# Mutating a minibinder against a Roseibium DUF6455 domain-containing protein

The surface that the binder covered on its target, a DUF6455 domain-containing protein from Roseibium, was largely helical. It combined methionine, alanine and other nonpolar side chains with scattered polar and charged groups.

Target sequence: MGWIDRMNERAALMGRMLETIDAMDPEQQGHSLARGLRTASGNCMNCKNAEACARWLDEHPEGTGMAPEICLNRTLFASWKKN

Starting minibinder, 81 residues: SIEEILEEFKRKFKELAKNGSEEEVIEAIKELKEVLLEYADKEEVKEALEFTIGLAKQDPKIALKLAADYIDYFYEKIASQ

The binder's third helix lay against target residues including Trp3, Met14 and Met45, while its fourth covered target Leu37 and Arg38. All structures, and the direction of every change in binding, were computational predictions that no measurement confirmed. Each variant was made from, and compared with, the best design up to that point, called the working design.

## Arginine in place of Gln58 and Ile62, histidine in place of Asp59

Around the loop joining these helices, Gln58 touched target Ala12 and Gly15, Asp59 target Met24, and Ile62 target Leu37. The predicted effect was strongly positive, and all three mutations were carried forward.

Arg58 formed a salt bridge with target Glu19, despite the nearby like charge of target Arg16. His59 hydrogen-bonded to the target's Glu19 side chain and Gly15 backbone, and Arg62 to its Ala23 backbone. Exchanging an acid for hydrogen-bond donors near Glu19 probably helped, although this variant isolated no single mutation.

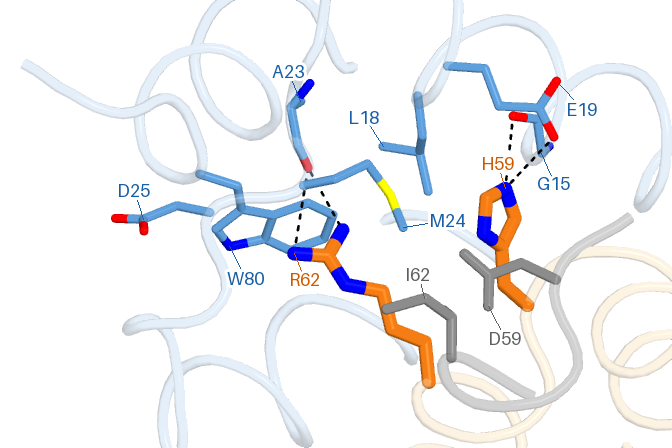
Arginine in place of Ile62 and histidine in place of Asp59, with old side chains gray, new ones orange, and target residues including Gly15, Glu19 and Ala23 blue. Throughout, dashed lines are the polar contacts of just the one model drawn; the text counts only contacts that most of the models share.

## Glutamate in place of Lys46, aspartate in place of Leu55, alanine in place of Leu66

Lys46 rested on target Trp3, Leu55 on target Met14, and Leu66 on target Leu37 and Arg38. Replacing them had a strongly negative predicted effect. No reliable binding arrangement emerged, plausibly because a charge beside Met14 and a shortened side chain at position 66 undermined nonpolar packing.

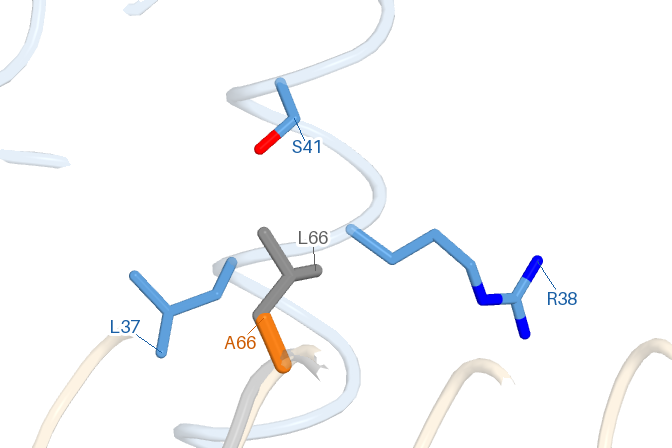
Alanine in place of Leu66, overlaid on the earlier pose, beside target Leu37, Arg38 and Ser41.

## Leucine in place of Lys57

Lys57, in the third helix, only grazed target Asn8. The predicted effect was nevertheless strongly negative, and the binder could not be placed with confidence. So slight a contact did not explain the loss.

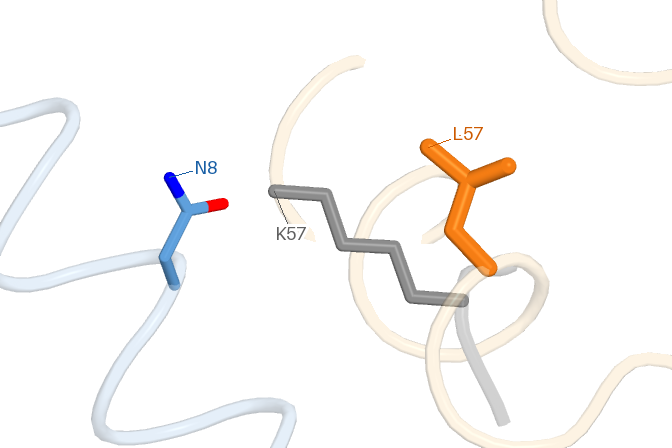
Leucine in place of Lys57, near target Asn8.

## Leucine in place of Gly54

Gly54, also in the third helix, lightly touched target Asn8 and Ala11. Leucine's predicted effect was strongly negative. It reached target Met7, Asn8 and Ala11, but other binder residues lost contact with target Trp3, Ile4 and Cys44. Its bulk probably disturbed the close approach that glycine allowed.

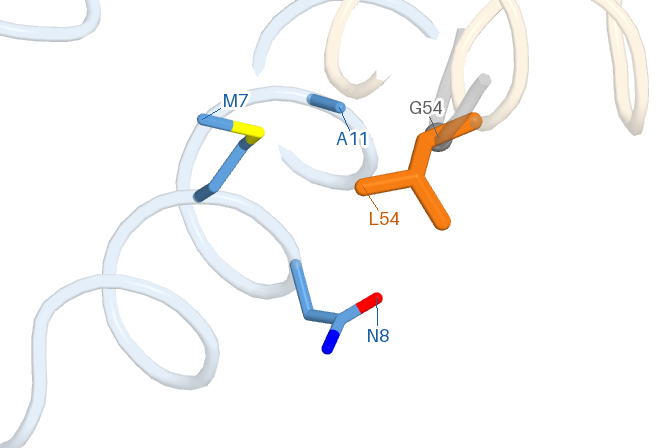
Leucine in place of Gly54, with target Met7, Asn8 and Ala11.

## Alanine in place of Glu47

Glu47, earlier in that helix, lay against target Trp3. The predicted effect was roughly neutral, and glutamate was retained. Alanine made the same contact, suggesting that the carboxylate contributed little.

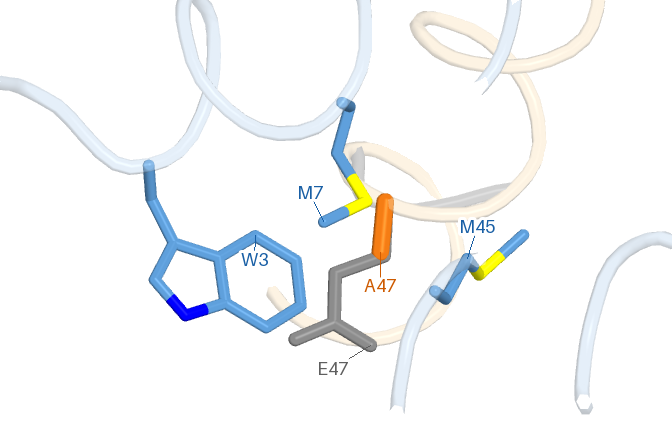
Alanine in place of Glu47, with target Trp3, Met7 and Met45.

## Tyrosine in place of Phe51, serine in place of Gly54, glutamate in place of Tyr73

Phe51 projected from the third helix among target Arg10, Ala11, Met14, Ser41, Cys44 and Met45. Gly54 skimmed target Asn8 and Ala11, and Tyr73, in the fourth helix, leaned on target Arg38. Together the mutations had a strongly negative predicted effect, leaving no dependable pose. The added hydroxyls may have crowded a snug, mostly nonpolar site, though losing the Tyr73 ring could also have mattered.

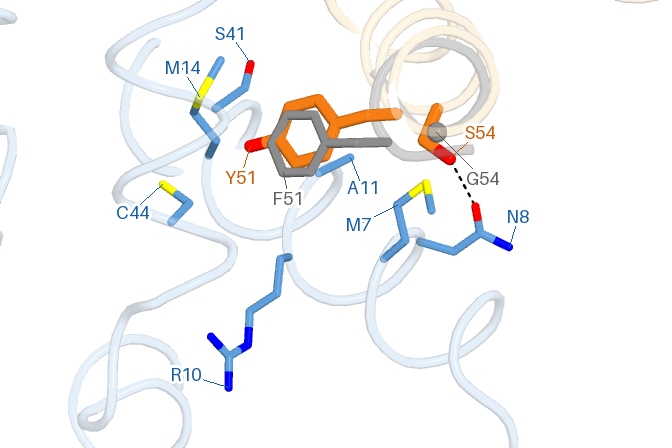
Tyrosine in place of Phe51 and serine in place of Gly54, with target Asn8, Ala11, Met14 and Cys44.

## Glutamine in place of Glu50

From the third helix, Glu50 contacted target Trp3, Ile4 and Met7. The predicted effect was positive, and Gln50 entered the working design. It preserved that packing and added a hydrogen bond to target Asn8. An amide can donate as well as accept hydrogen bonds, and probably suited this patch better than an acid.

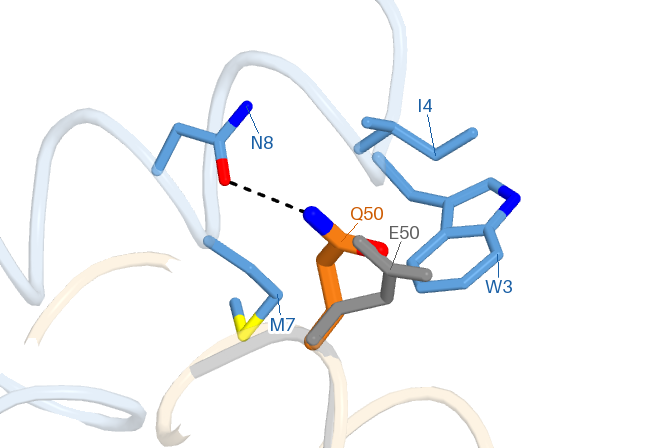
Glutamine in place of Glu50, with target Trp3, Ile4, Met7 and Asn8.

## Lysine in place of Gln50

Gln50 now touched target Trp3, Ile4 and Met7 and bonded to target Asn8. With lysine the predicted effect was negligible, so glutamine stayed. Lys50 kept only the Ile4 and Met7 contacts, but binder Lys57 gained a hydrogen bond to target Asn8, which may have compensated.

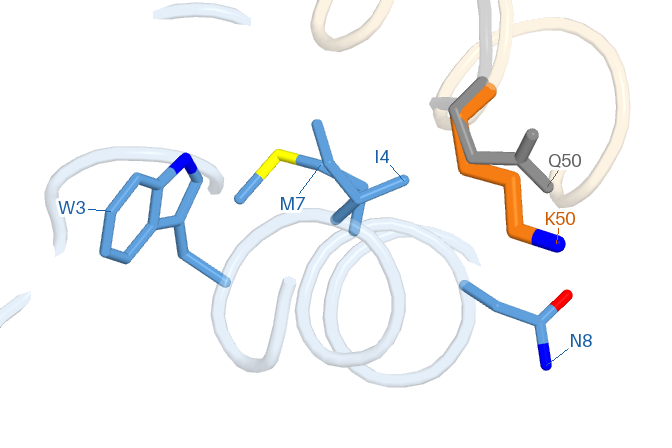
Lysine in place of Gln50, with target Trp3, Ile4, Met7 and Asn8.

## Lysine in place of Glu38, arginine in place of Lys46, methionine in place of Glu47

Glu38, in the second helix, had no persistent target contact. Lys46 rested on target Trp3, and Glu47 brushed target Trp3, Met7 and Met45. The predicted effect was strongly negative.

The binder shifted, with Arg46 meeting target Met7, and Met47 meeting target Met7, Ser41 and Met45. Despite new contacts elsewhere, Gln50 left target Trp3 and Ile4, and Leu55 left target Met14. The new packing apparently displaced more valuable interactions.

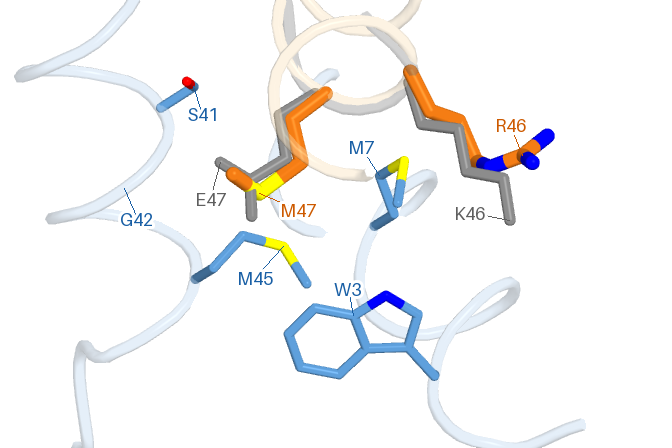
Methionine in place of Glu47 and arginine in place of Lys46, with the old binder overlaid on the new pose, near target Trp3, Met7 and Met45.

## Arginine in place of Lys46, methionine in place of Glu47

This variant changed only the pair beside target Trp3. Again the predicted effect was strongly negative. The binder slid, Met47 made the same contacts, and Gln50 and Leu55 suffered the same losses. The mutation at position 38 was therefore unnecessary for the decline.

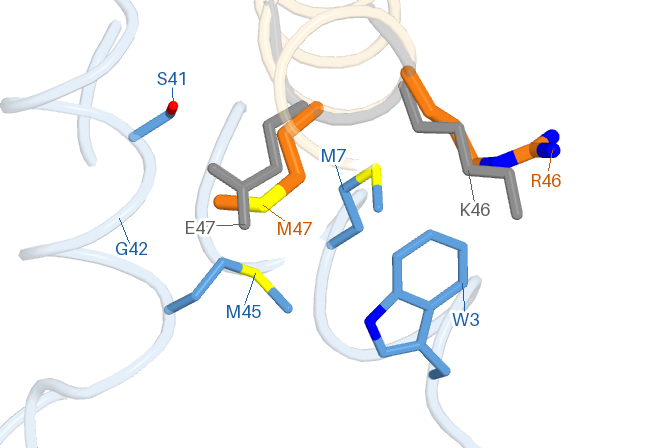
Methionine in place of Glu47 and arginine in place of Lys46, with the old binder superimposed on the new pose, beside target Trp3, Met7, Ser41 and Met45.

## Glycine in place of Ala17, arginine in place of Lys46, methionine in place of Glu47

The same pair was combined with a mutation at Ala17, a first-helix residue without lasting target contact. A strongly negative effect was predicted once more. The pose shifted and the Gln50 and Leu55 losses recurred, implicating the shared pair without separating its members.

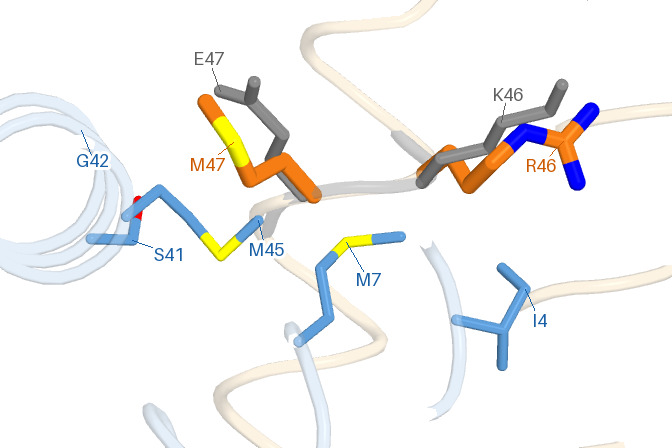
Methionine in place of Glu47 and arginine in place of Lys46, with the old binder overlaid on the new pose, near target Ile4, Met7 and Met45.

## Glutamate in place of Gln50, Phe51 and Arg58

Gln50 bonded to target Asn8, Phe51 sat between target Met14 and Met45, and Arg58 paired with target Glu19. The predicted effect of the three acids was strongly negative, and no convincing complex formed. Burying a charge at position 51 and placing a like charge opposite Glu19 were both likely costs.

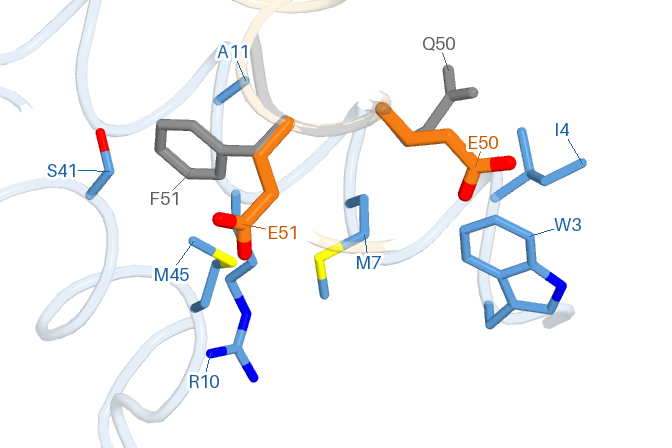
Glutamate in place of Phe51 and Gln50, overlaid on the earlier pose, with target Trp3, Met7, Ala11 and Met45.

## Isoleucine in place of Lys65, glutamate in place of Asp69

In the fourth helix, Lys65 touched target Leu33, while Asp69 touched target Ala34 and formed a salt bridge with target Arg38. The predicted effect was positive, and both mutations joined the working design.

Ile65 settled against target Ala34 and Leu37, and Glu69 formed salt bridges with both target Arg35 and Arg38. A branched hydrocarbon plausibly suited the nonpolar patch, while glutamate's extra length probably brought the second arginine within reach.

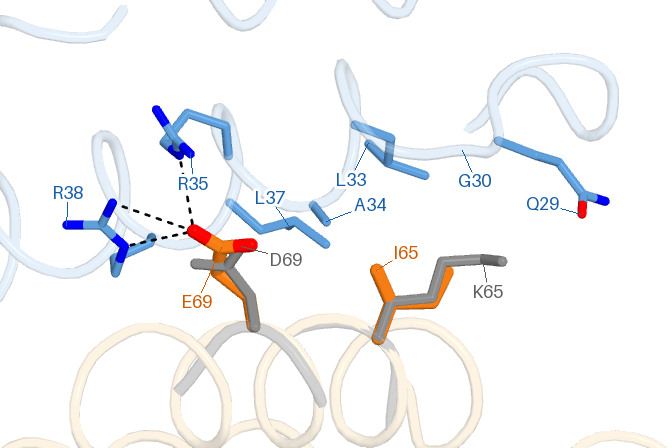
Glutamate in place of Asp69 and isoleucine in place of Lys65, with target Ala34, Arg35, Leu37 and Arg38.

## Isoleucine in place of Arg62

Arg62 hydrogen-bonded to the backbone of target Ala23 and lay along target Met24 and Leu37. Restoring the original residue had a strongly negative predicted effect. The binder adopted a different pose, with Ile62 against target Ala11 and Met14. Arginine's long stem and polar tip thus appeared to help fix the binder's orientation.

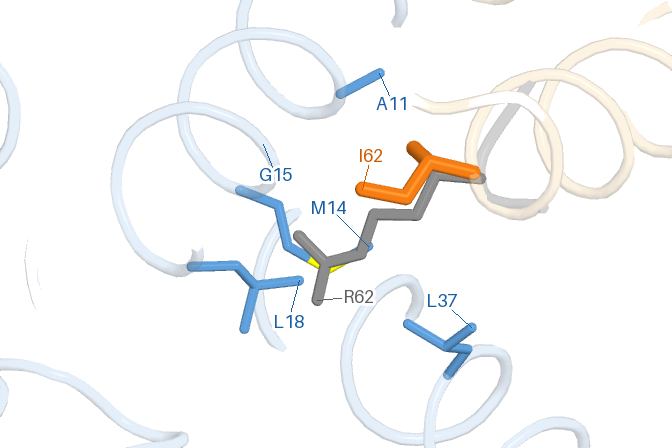
Isoleucine in place of Arg62, with the old binder overlaid on the new pose, near target Ala11, Met14 and Leu37.

## Isoleucine in place of Gln50, phenylalanine in place of Leu66, lysine in place of Glu69

Gln50 bonded to target Asn8, Leu66 covered target Leu37 and Arg38, and Glu69 bridged target Arg35 and Arg38. The predicted effect was strongly negative, and the binder's placement became uncertain. Repulsion between Lys69 and the arginines was a likely cause, though the larger ring and missing amide may have contributed.

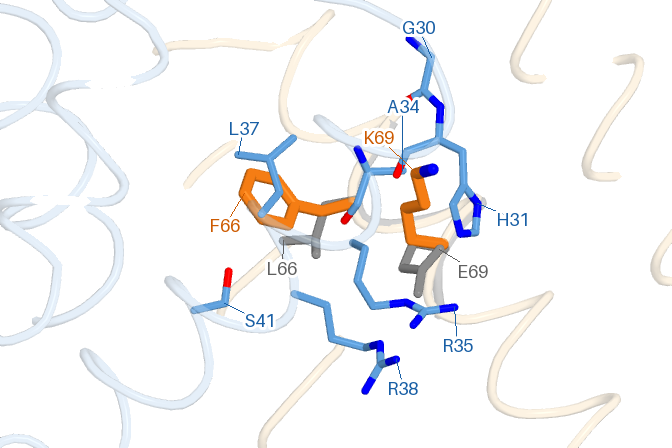
Lysine in place of Glu69 and phenylalanine in place of Leu66, overlaid on the earlier pose, with target Arg35, Leu37 and Arg38.

## Arginine in place of Gln50, serine in place of Arg58, histidine in place of Ile65

Gln50 engaged the patch around target Asn8, Arg58 paired with target Glu19, and Ile65 touched target Ala34 and Leu37. For this combination the predicted effect was strongly negative. Arg50 reproduced glutamine's contacts, whereas Ser58 made no stable contact and His65 touched only target Leu33. The loss therefore probably arose at position 58, position 65 or both.

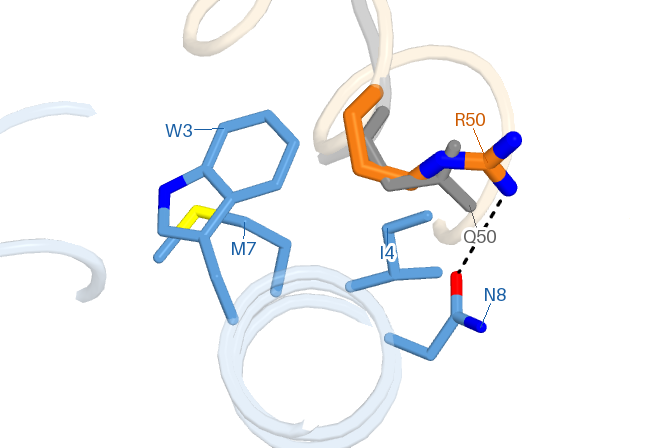
Arginine in place of Gln50, with target Trp3, Ile4, Met7 and Asn8.

## Isoleucine in place of Lys46 and Phe51

Lys46 lay on target Trp3, and Phe51 occupied the pocket around target Met14 and Cys44. The predicted effect was negative. Ile46 kept target Trp3 and added Met7, but Ile51 reached only target Met7 and Met45. The smaller side chain probably failed to fill the space left by the ring.

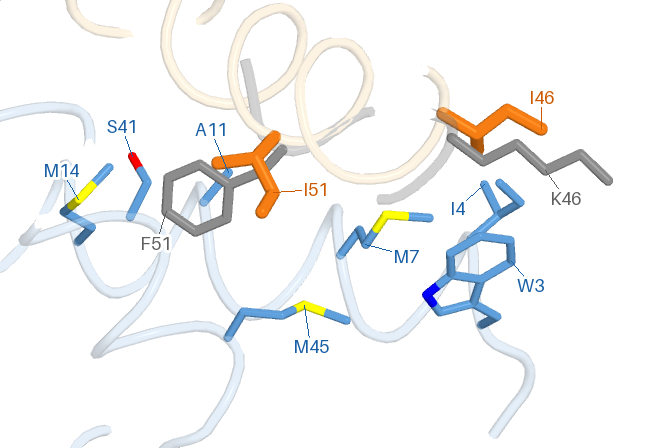
Isoleucine in place of Phe51 and Lys46, with target Trp3, Met7, Met14 and Met45.

## The final design and what the predictions favored

The best design carried Gln50, Arg58, His59, Arg62, Ile65 and Glu69. Relative to the start, their predicted effect was strongly positive, and the interface was modelled with confidence.

Final sequence: SIEEILEEFKRKFKELAKNGSEEEVIEAIKELKEVLLEYADKEEVKEALQFTIGLAKRHPKRALILAAEYIDYFYEKIASQ

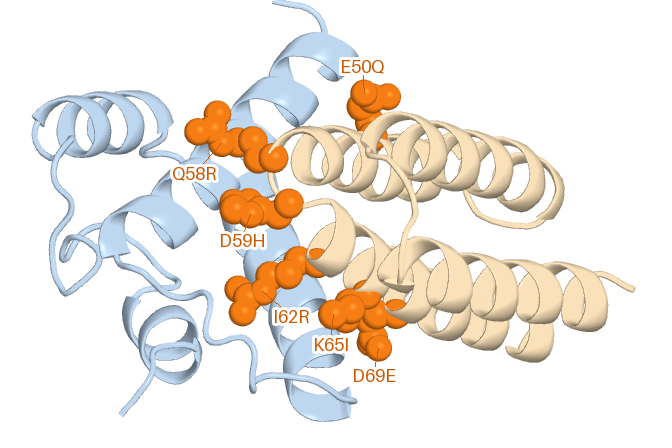
The final complex, with the target pale blue, the binder pale orange, and side chains that differ from the start as orange spheres.

Along the third helix, the predictions favored phenylalanine at 51 in the target's mostly nonpolar pocket, leucine at 55 against target Met14, and glycine at 54. At position 50, glutamine or lysine fared better than glutamate. Around the loop, they favored hydrogen-bond donors: Arg58 and His59 facing target Glu19, and Arg62 reaching the target backbone at Ala23. Along the fourth helix, they favored aliphatic side chains at 65 and 66 over target Leu37, and a long acid at 69 facing target Arg35 and Arg38. Several of these preferences rested on mutations tested only in combination.

The predictions disfavored bulk at 54, leucine at 57, isoleucine at 62, and Arg46 combined with Met47. They also went against variants that put acids into the nonpolar center or set like charges opposite the target's Glu19, Arg35 and Arg38.